Client: My target is the bacterial regulatory protein pqrA: MKNEIVDVIVDWIECHIEEGLNIEAVAAKSGYSKWHLQRAFKAQKGITLATFIRGRRLEQAAQSLVSSTKSIMAISMDLGFSSQQCFQRVFKKHFHITPRDYRIRHRQFH

My starting nanobody is: EVQLLESGGGEVQPGGSLRLSCAASGFDFEFYYMSWYRQAPGKQREWVSTIFSGGFAFYAESVKGRFTISRDNAKNTLYLQMSSLRAEDTAVYYCAAVQIGKLRRGIYDEDDMQYWGQGTLVTVKP

Predicted complex (target, then binder):
């Protein structure tokens, strides 16, 4: 069964990903409790809401690393990571390369 | 059921161009990273390019500047525009997909891909 609120939330996430989005903000937009939103999202999309948001944040970080000269600290703060060290650990786990090395290898802006 | 259907392969002269397409069905296309891989005769399959659901793209060093990956989420279609083709680009080209959040080893690792097309042959004449 397709849940329209999940589709609305996906569209809202796409429009707000650069604003340091968190699960509480998404739940507030949905009118659902955090628990109900997470269950509905996972049932329809097959991944947790937290996993999806984290993936979108890491995609944006990768784009910023390649297309700008922003410092790694600035990128991590802009995307709502709790620290640069946390950002670097999560990024490396996801992409198998540090943010710095990623920038060097994939730079499209010079 | 999930399907990835490549098309656009063929024979081309050195320096020529081709555009590959991959029509996807059976899954939420925008929730997936999409990749191109290729396998030359007698060689291991190698990563060519990956594009994120939001459109940001990465390339293997051997194709950077010559190939452009793109996607149309409204049409569930992945593309690879190939230019300045060389004999070394001769291979079967495969479309592949992995869902956001399902990566374990990274976007370059074929073992992370969940779905594969059957491939389209690109031949660059000597």
């Amino acid at each position: 069964m397709k849940n329209e609120i999940v589709d609305v939330i996906v569209d809202w996430i796409e429009c707000h990903i650069e604003e340091g989005l968190n699960i509480e903000a998404v739940a507030a937009k949905s009118g659902y409790s955090k628990w109900h939103l997470q269950r509905a999202f996972k049932a329809q999309k097959g991944i947790t809401l937290a996993t999806f948001i984290r993936g979108r944040r890491l995609e944006q970080a990768a784009q910023s690393l390649v297309s700008s000269t922003k410092s790694i600290m600035a990128i991590s703060m802009d995307l709502g990571f709790s620290s640069q060290q946390c950002f670097q650990r999560v990024f490396k786990k996801h992409f198998h390369i540090t943010p710095r090395d990623y920038r060097i290898r994939h730079r499209q802006f010079h | 059921e999930v399907q990835l259907l490549e098309s656009g392969g063929g024979e081309v002269q050195p320096g020529g161009s081709l555009r590959l397409s991959c029509a996807a069905s059976g899954f939420d296309f925008e929730f997936y990273y999409m990749s191109w891989y290729r396998q030359a005769p007698g060689k291991q399959r190698e990563w060519v390019s990956t594009i994120f659901s939001g459109g940001f793209a990465f390339y293997a060093e051997s194709v950077k500047g010559r190939f452009t990956i793109s996607r149309d989420n409204a049409k569930n279609t992945l593309y690879l525009q190939m230019s300045s083709l060389r004999a070394e680009d001769t291979a079967v080209y495969y479309c592949a997909a992995v869902q956001i959040g399902k990566l374990r080893r990274g976007i370059y690792d074929e073992d992370d891909m969940q779905y594969w097309g059957q491939g389209t042959l690109v031949t660059v004449k000597p």

How does it sit?

Consultant: Every structure and binding outcome here comes from computation rather than experiment. Numbering runs sequentially along each chain, without an antibody scheme.

In the binder's CDR1, D28 forms a salt bridge with target K45, F31 nestles among target V10, F41, K45 and F52, and Y33 lies against target E59 and hydrogen-bonds to H94. In CDR2, S53 hydrogen-bonds to target R56 and E59, while binder F52, F56 and F58 rest on target helices. The CDR3 backbone hydrogen-bonds to target H96, and binder Y108 meets target H106.

Client: Call the best design so far the template. How would F52->Y change its interaction with the target?

Consultant: It is predicted to weaken it. Binder F52 rests against target E59, A62 and F95. An added hydroxyl may suit that largely nonpolar spot poorly, but the mutant has no reliable pose to confirm this.

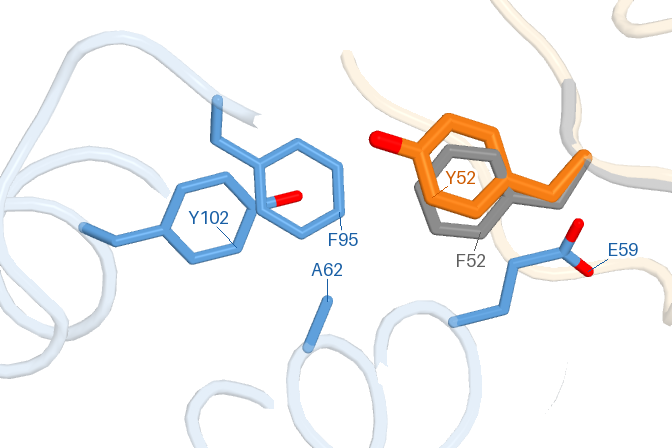
F52->Y overlaid on the template's pose near target E59, A62 and F95, with the old side chain gray, the new orange and target residues blue. In every panel, a dashed line is a polar contact in that particular model; the description keeps to bonds found in a majority of the models.

Client: Is binding enhanced by S53->D?

Consultant: No, predicted binding is diminished. The serine hydrogen-bonds to target R56 and E59. The mutant's placement is uncertain, but E59 plausibly repels an aspartate.

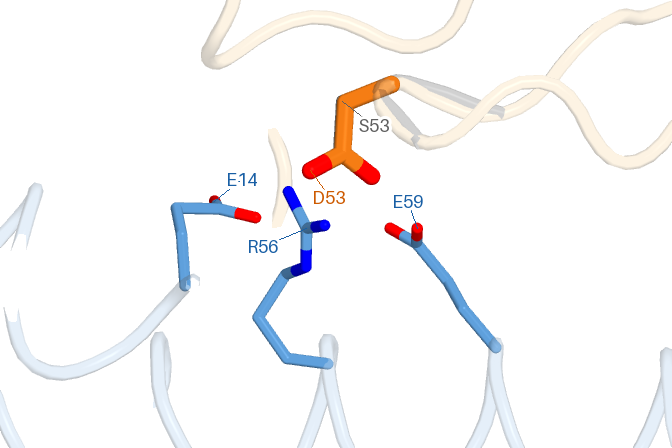
S53->D overlaid on the template's pose, near target E14, R56 and E59.

Client: Might S53->T make this a weaker binder?

Consultant: Not weaker, just about equivalent in the predictions. Threonine retains a hydroxyl and bonds to target E59, adding a backbone hydrogen bond there while losing the bond to R56. Binder I100 also gains contact with target G55. The template keeps serine.

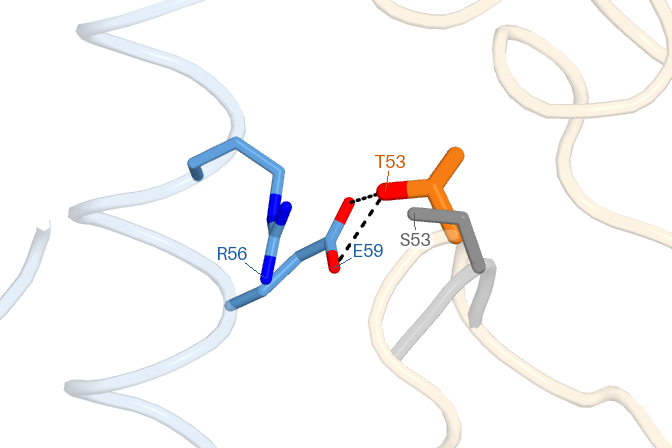
S53->T beside target R56 and E59.

Client: My colleague thinks F56->Y + R105->L + Y108->L binds more poorly than the template. Is that true?

Consultant: Yes, the predictions side with your colleague. In the template, F56 covers target A62, Q63 and V66, the binder's R105 backbone bonds to target H96, and Y108 hydrogen-bonds to target H106. Leucine cannot supply that last bond, but without a dependable pose or separate mutants, the cause stays open.

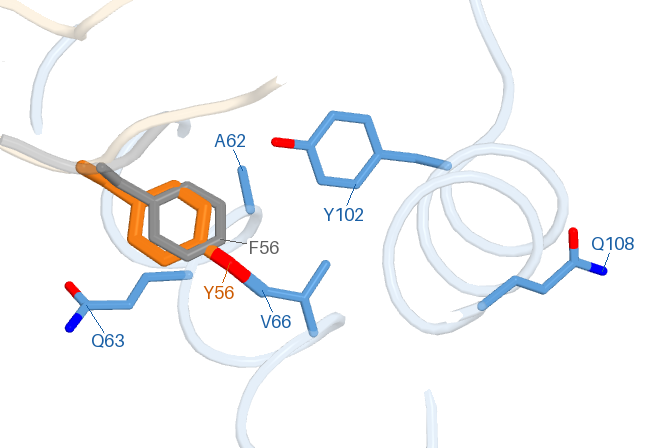
F56->Y beside target A62, Q63 and V66.

Client: How would G101->V change the interaction?

Consultant: It would be expected to weaken it. This CDR3 glycine only grazes target T51, and the mutant cannot be placed confidently, so contacts explain little. Perhaps the loop needs glycine's small size or flexibility.

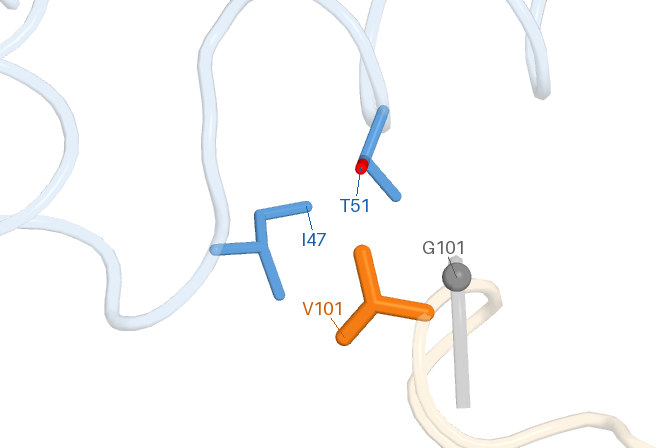
G101->V overlaid on the template's pose, near target I47 and T51.

Client: Does Y33->R + A57->Y + F58->L enhance binding?

Consultant: No, computed binding is greatly diminished, with no trustworthy pose. The mutations remove the Y33 ring from target E59 and H94, enlarge A57 at the interface's edge, and shrink F58 against target Y102 and H106. Losing the tyrosine is a plausible cause, though it is not isolated.

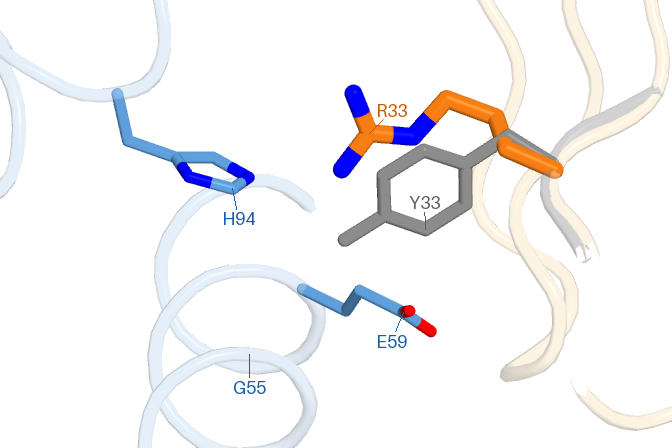
Y33->R overlaid on the template's pose, near target G55, E59 and H94.

Client: I wonder whether Y33->F + F56->L + Y108->K makes a weaker binder.

Consultant: Yes, a far weaker one by prediction. Phenylalanine lacks the hydroxyl for bonding to target H94, leucine offers less surface to target A62, Q63 and V66, and lysine replaces the ring against target H106. Any of these could matter, and the mutant's pose is unresolved.

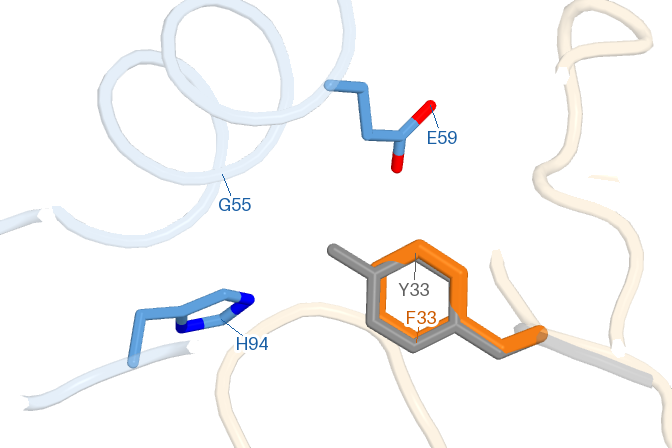
Y33->F overlaid on the template's pose, near target G55, E59 and H94.

Client: Does D28->Y + G54->R + F58->M bind more poorly, as my colleague suspects?

Consultant: Yes, that is the prediction. Tyrosine cannot keep the salt bridge to target K45, arginine may be crowded beside target R56 and E59, and methionine replaces the ring on target Y102 and H106. With no settled pose, these remain possible reasons only.

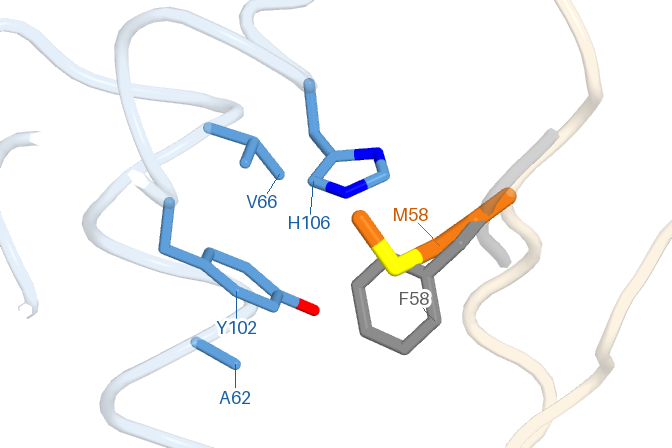
F58->M beside target Y102 and H106.

Client: What would F52->L + F58->L + K102->Q do to the interaction?

Consultant: It likely wouldn't change it, the modelling suggests. Binder L52 keeps target E59 and F95 but loses A62, and L58 still meets target Y102 and H106. Binder position 102 gives up only glancing contacts, while S53 gains a backbone bond to target E59. Neither ring seems essential, but the template stays.

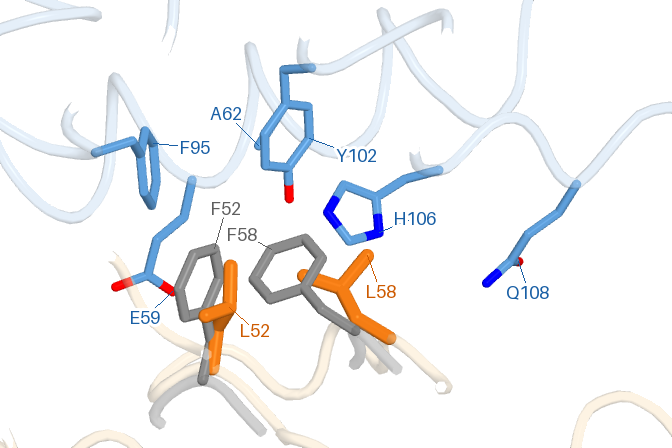
F52->L + F58->L among target E59, F95, Y102 and H106.

Client: Is binding enhanced by Y33->L + S53->Y + R105->H?

Consultant: No, it is predicted to fall, and no clear pose emerges. Leucine cannot reproduce Y33's hydrogen bond to target H94, and tyrosine may be too bulky for serine's place by target R56 and E59. Binder R105 bonds to target H96 through its backbone, so its side chain may matter less.

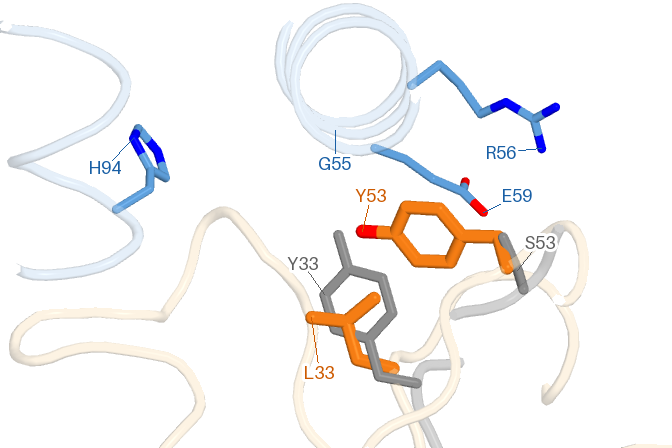
S53->Y + Y33->L near target R56, E59 and H94.

Client: Could you tell me if E30->R + G54->D + Y108->L weakens the binder?

Consultant: Yes, it is modelled as weaker, with uncertain placement. Binder E30 only brushes target V10. Aspartate at binder 54 would bring negative charge near target E59, and leucine forfeits Y108's hydrogen bond to target H106. Their effects cannot be separated here.

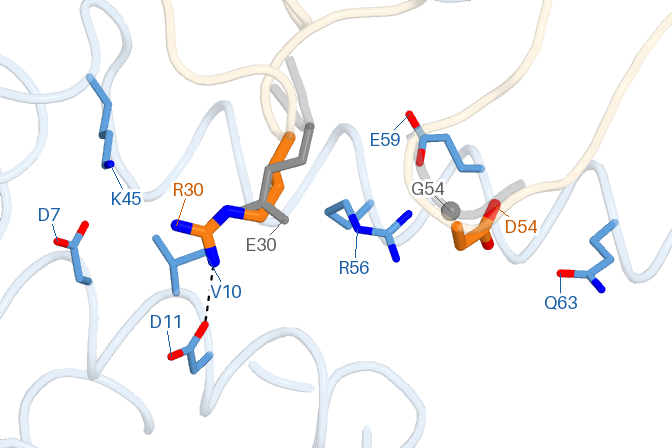
E30->R + G54->D near target V10, K45, R56 and E59.

Client: My colleague expects poorer binding from A57->T + F58->N + V98->I. Your opinion?

Consultant: The prediction agrees. Binder A57 scarcely reaches target Q108, and V98 has no steady target contact. Polar asparagine may be a poor substitute for F58 against target Y102 and H106, though there is no firm pose to check.

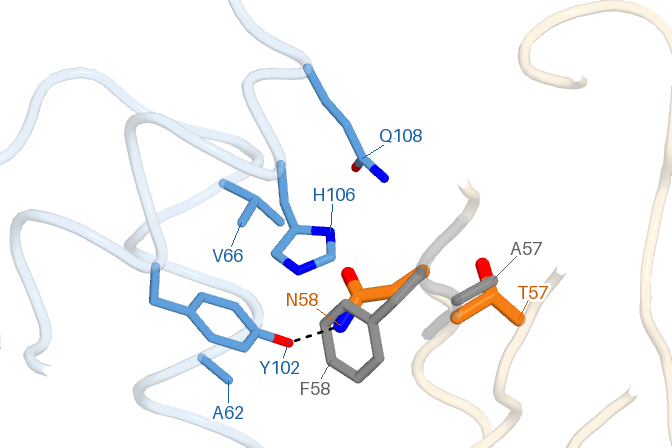
F58->N + A57->T near target Y102, H106 and Q108.

Client: How would D28->N + F52->L + F58->I change the interaction?

Consultant: It is predicted to strengthen it greatly, and this mutant becomes the template. N28 exchanges the salt bridge for packing against target K45 and a hydrogen bond to its backbone. L52 retains target E59 and F95, and I58 retains target Y102 and H106.

Elsewhere, binder Y33 gains contact with target F95, the S53 backbone bonds to target E59, and Q99 bonds to the backbone of target G46. Binder F31 loses target V10, and I100 loses target F52. The smaller side chains may let the loops settle differently, but no single mutation can take the credit.

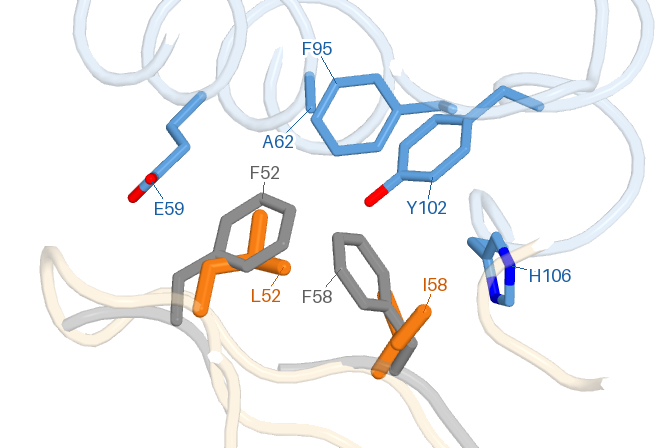
F52->L + F58->I among target E59, F95, Y102 and H106.

Client: Is binding enhanced by E30->R on this template?

Consultant: Yes, predicted binding is enhanced, and the mutation is carried forward. Here E30 forms a salt bridge with target K45. Arginine instead lies against target V10, and binder I100 regains target F52. Its long side chain may pack better, and its charge may suit nearby target E14. So its earlier appearance in a losing combination is a poor guide to its effect here.

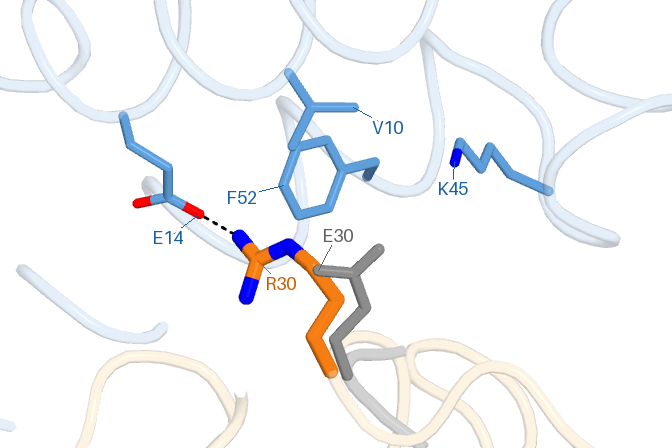
E30->R near target V10, E14, K45 and F52.

Client: Might N28->E + F31->Y + G54->K make a weaker binder?

Consultant: Yes, much weaker in the predictions, with no convincing pose. In the template, N28 bonds to the backbone of target K45, F31 sits among target V10, F41, K45, I47 and F52, and the G54 backbone bonds to target E59. A hydroxyl in that greasy pocket could be costly, as could lengthening either of the other residues.

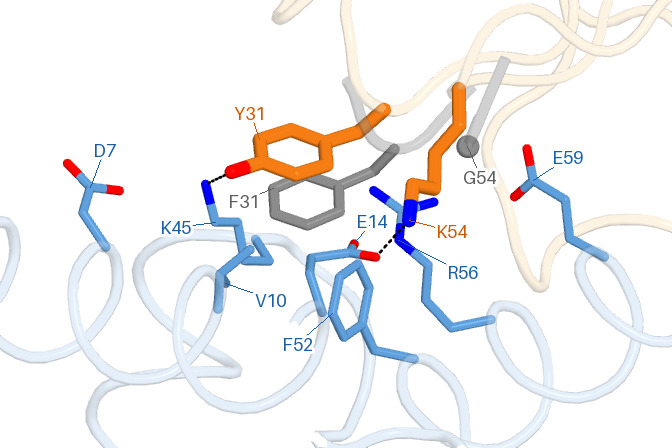
F31->Y + G54->K near target V10, K45, F52 and E59.

Client: Is my colleague correct that S53->G + L103->P + R104->S binds more poorly?

Consultant: Yes, far more poorly, as computed. Backbone bonds to target E59 and H96 survive, but glycine loses serine's side-chain bond to E59, and proline loses leucine's packing against target F95. Backbone contacts alone appear insufficient, although proline may also strain CDR3.

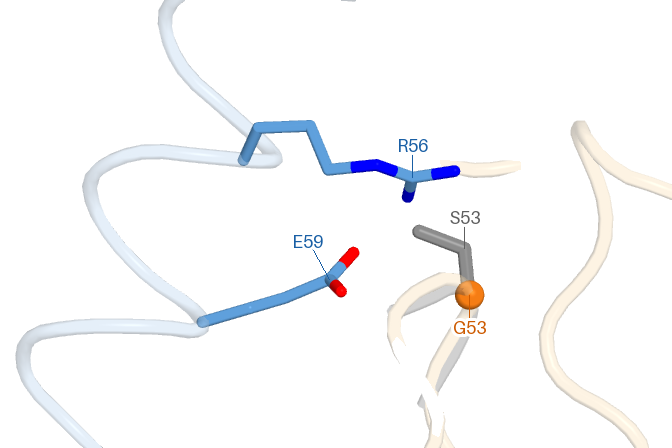
S53->G beside target R56 and E59.

Client: How would I107->W affect the interaction?

Consultant: It is expected to weaken it. Binder I107 hardly reaches target F95, whereas tryptophan presses against target F95 and Y102. However, binder Y33 loses a hydrogen bond it makes to target E59 in this template. The extra bulk may disturb a more valuable contact.

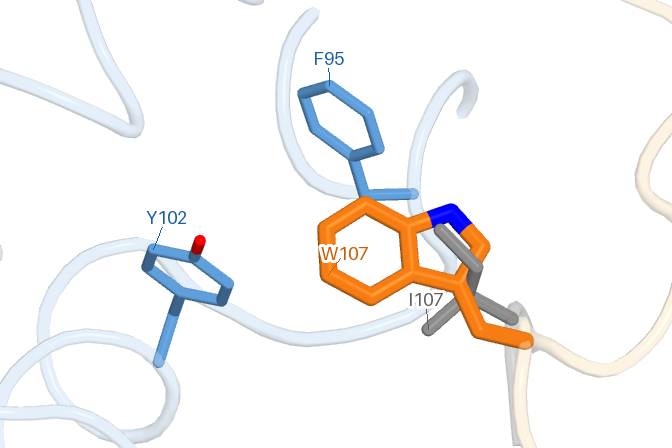
I107->W beside target F95 and Y102.

Client: Does S53->T enhance binding on the current template?

Consultant: No, here predicted binding is diminished. Threonine preserves the bonds to target E59, but binder R30 loses target V10, and I100 trades target I47 and F52 for G55. The added methyl may shift the binder in a way the starting design tolerates and this one does not.

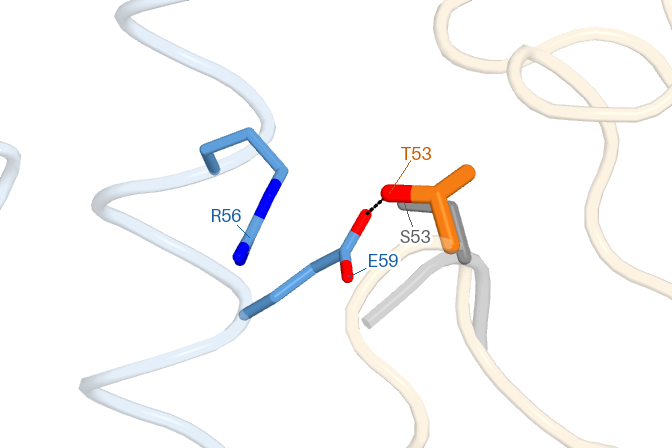
S53->T with target R56 and E59.

Client: Which design comes out best overall?

Consultant: The one carrying D28->N + E30->R + F52->L + F58->I. It has a confidently modelled interface and is predicted to bind far better than the start: EVQLLESGGGEVQPGGSLRLSCAASGFNFRFYYMSWYRQAPGKQREWVSTILSGGFAIYAESVKGRFTISRDNAKNTLYLQMSSLRAEDTAVYYCAAVQIGKLRRGIYDEDDMQYWGQGTLVTVKP

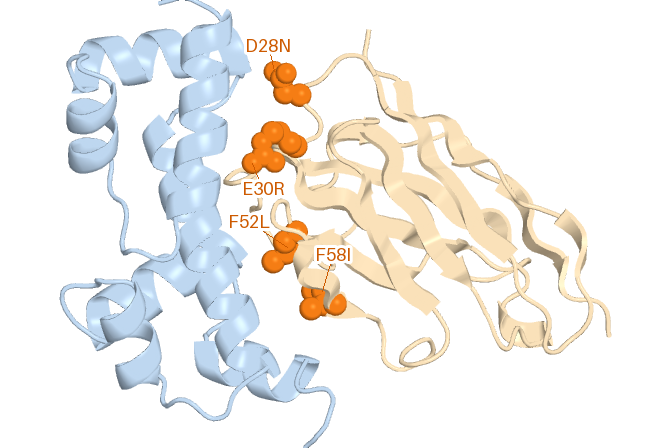
The final complex, with the target pale blue, the binder pale orange and side chains that differ from the start as orange spheres.

Client: So what does this target want from a binder?

Consultant: The predictions favor an interface built around target E59 and F95. Binder Y33 and L52 lie against both, S53 supplies a small hydroxyl to E59, G54 offers it a backbone bond, and L103 covers F95.

On one flank they favor binder F31 in its hydrophobic pocket, R30 against target V10, and neutral N28 bonding to the backbone of target K45. On the other, they favor aromatic F56 and Y108 and aliphatic I58 on the binder, with its CDR3 backbone bonded to target H96. Many of these preferences rest on combined mutations, so they are tentative.

They disfavor tyrosine at binder 52, aspartate at 53, valine in place of G101 and tryptophan at 107. In the final design, even threonine at 53 carries a predicted cost.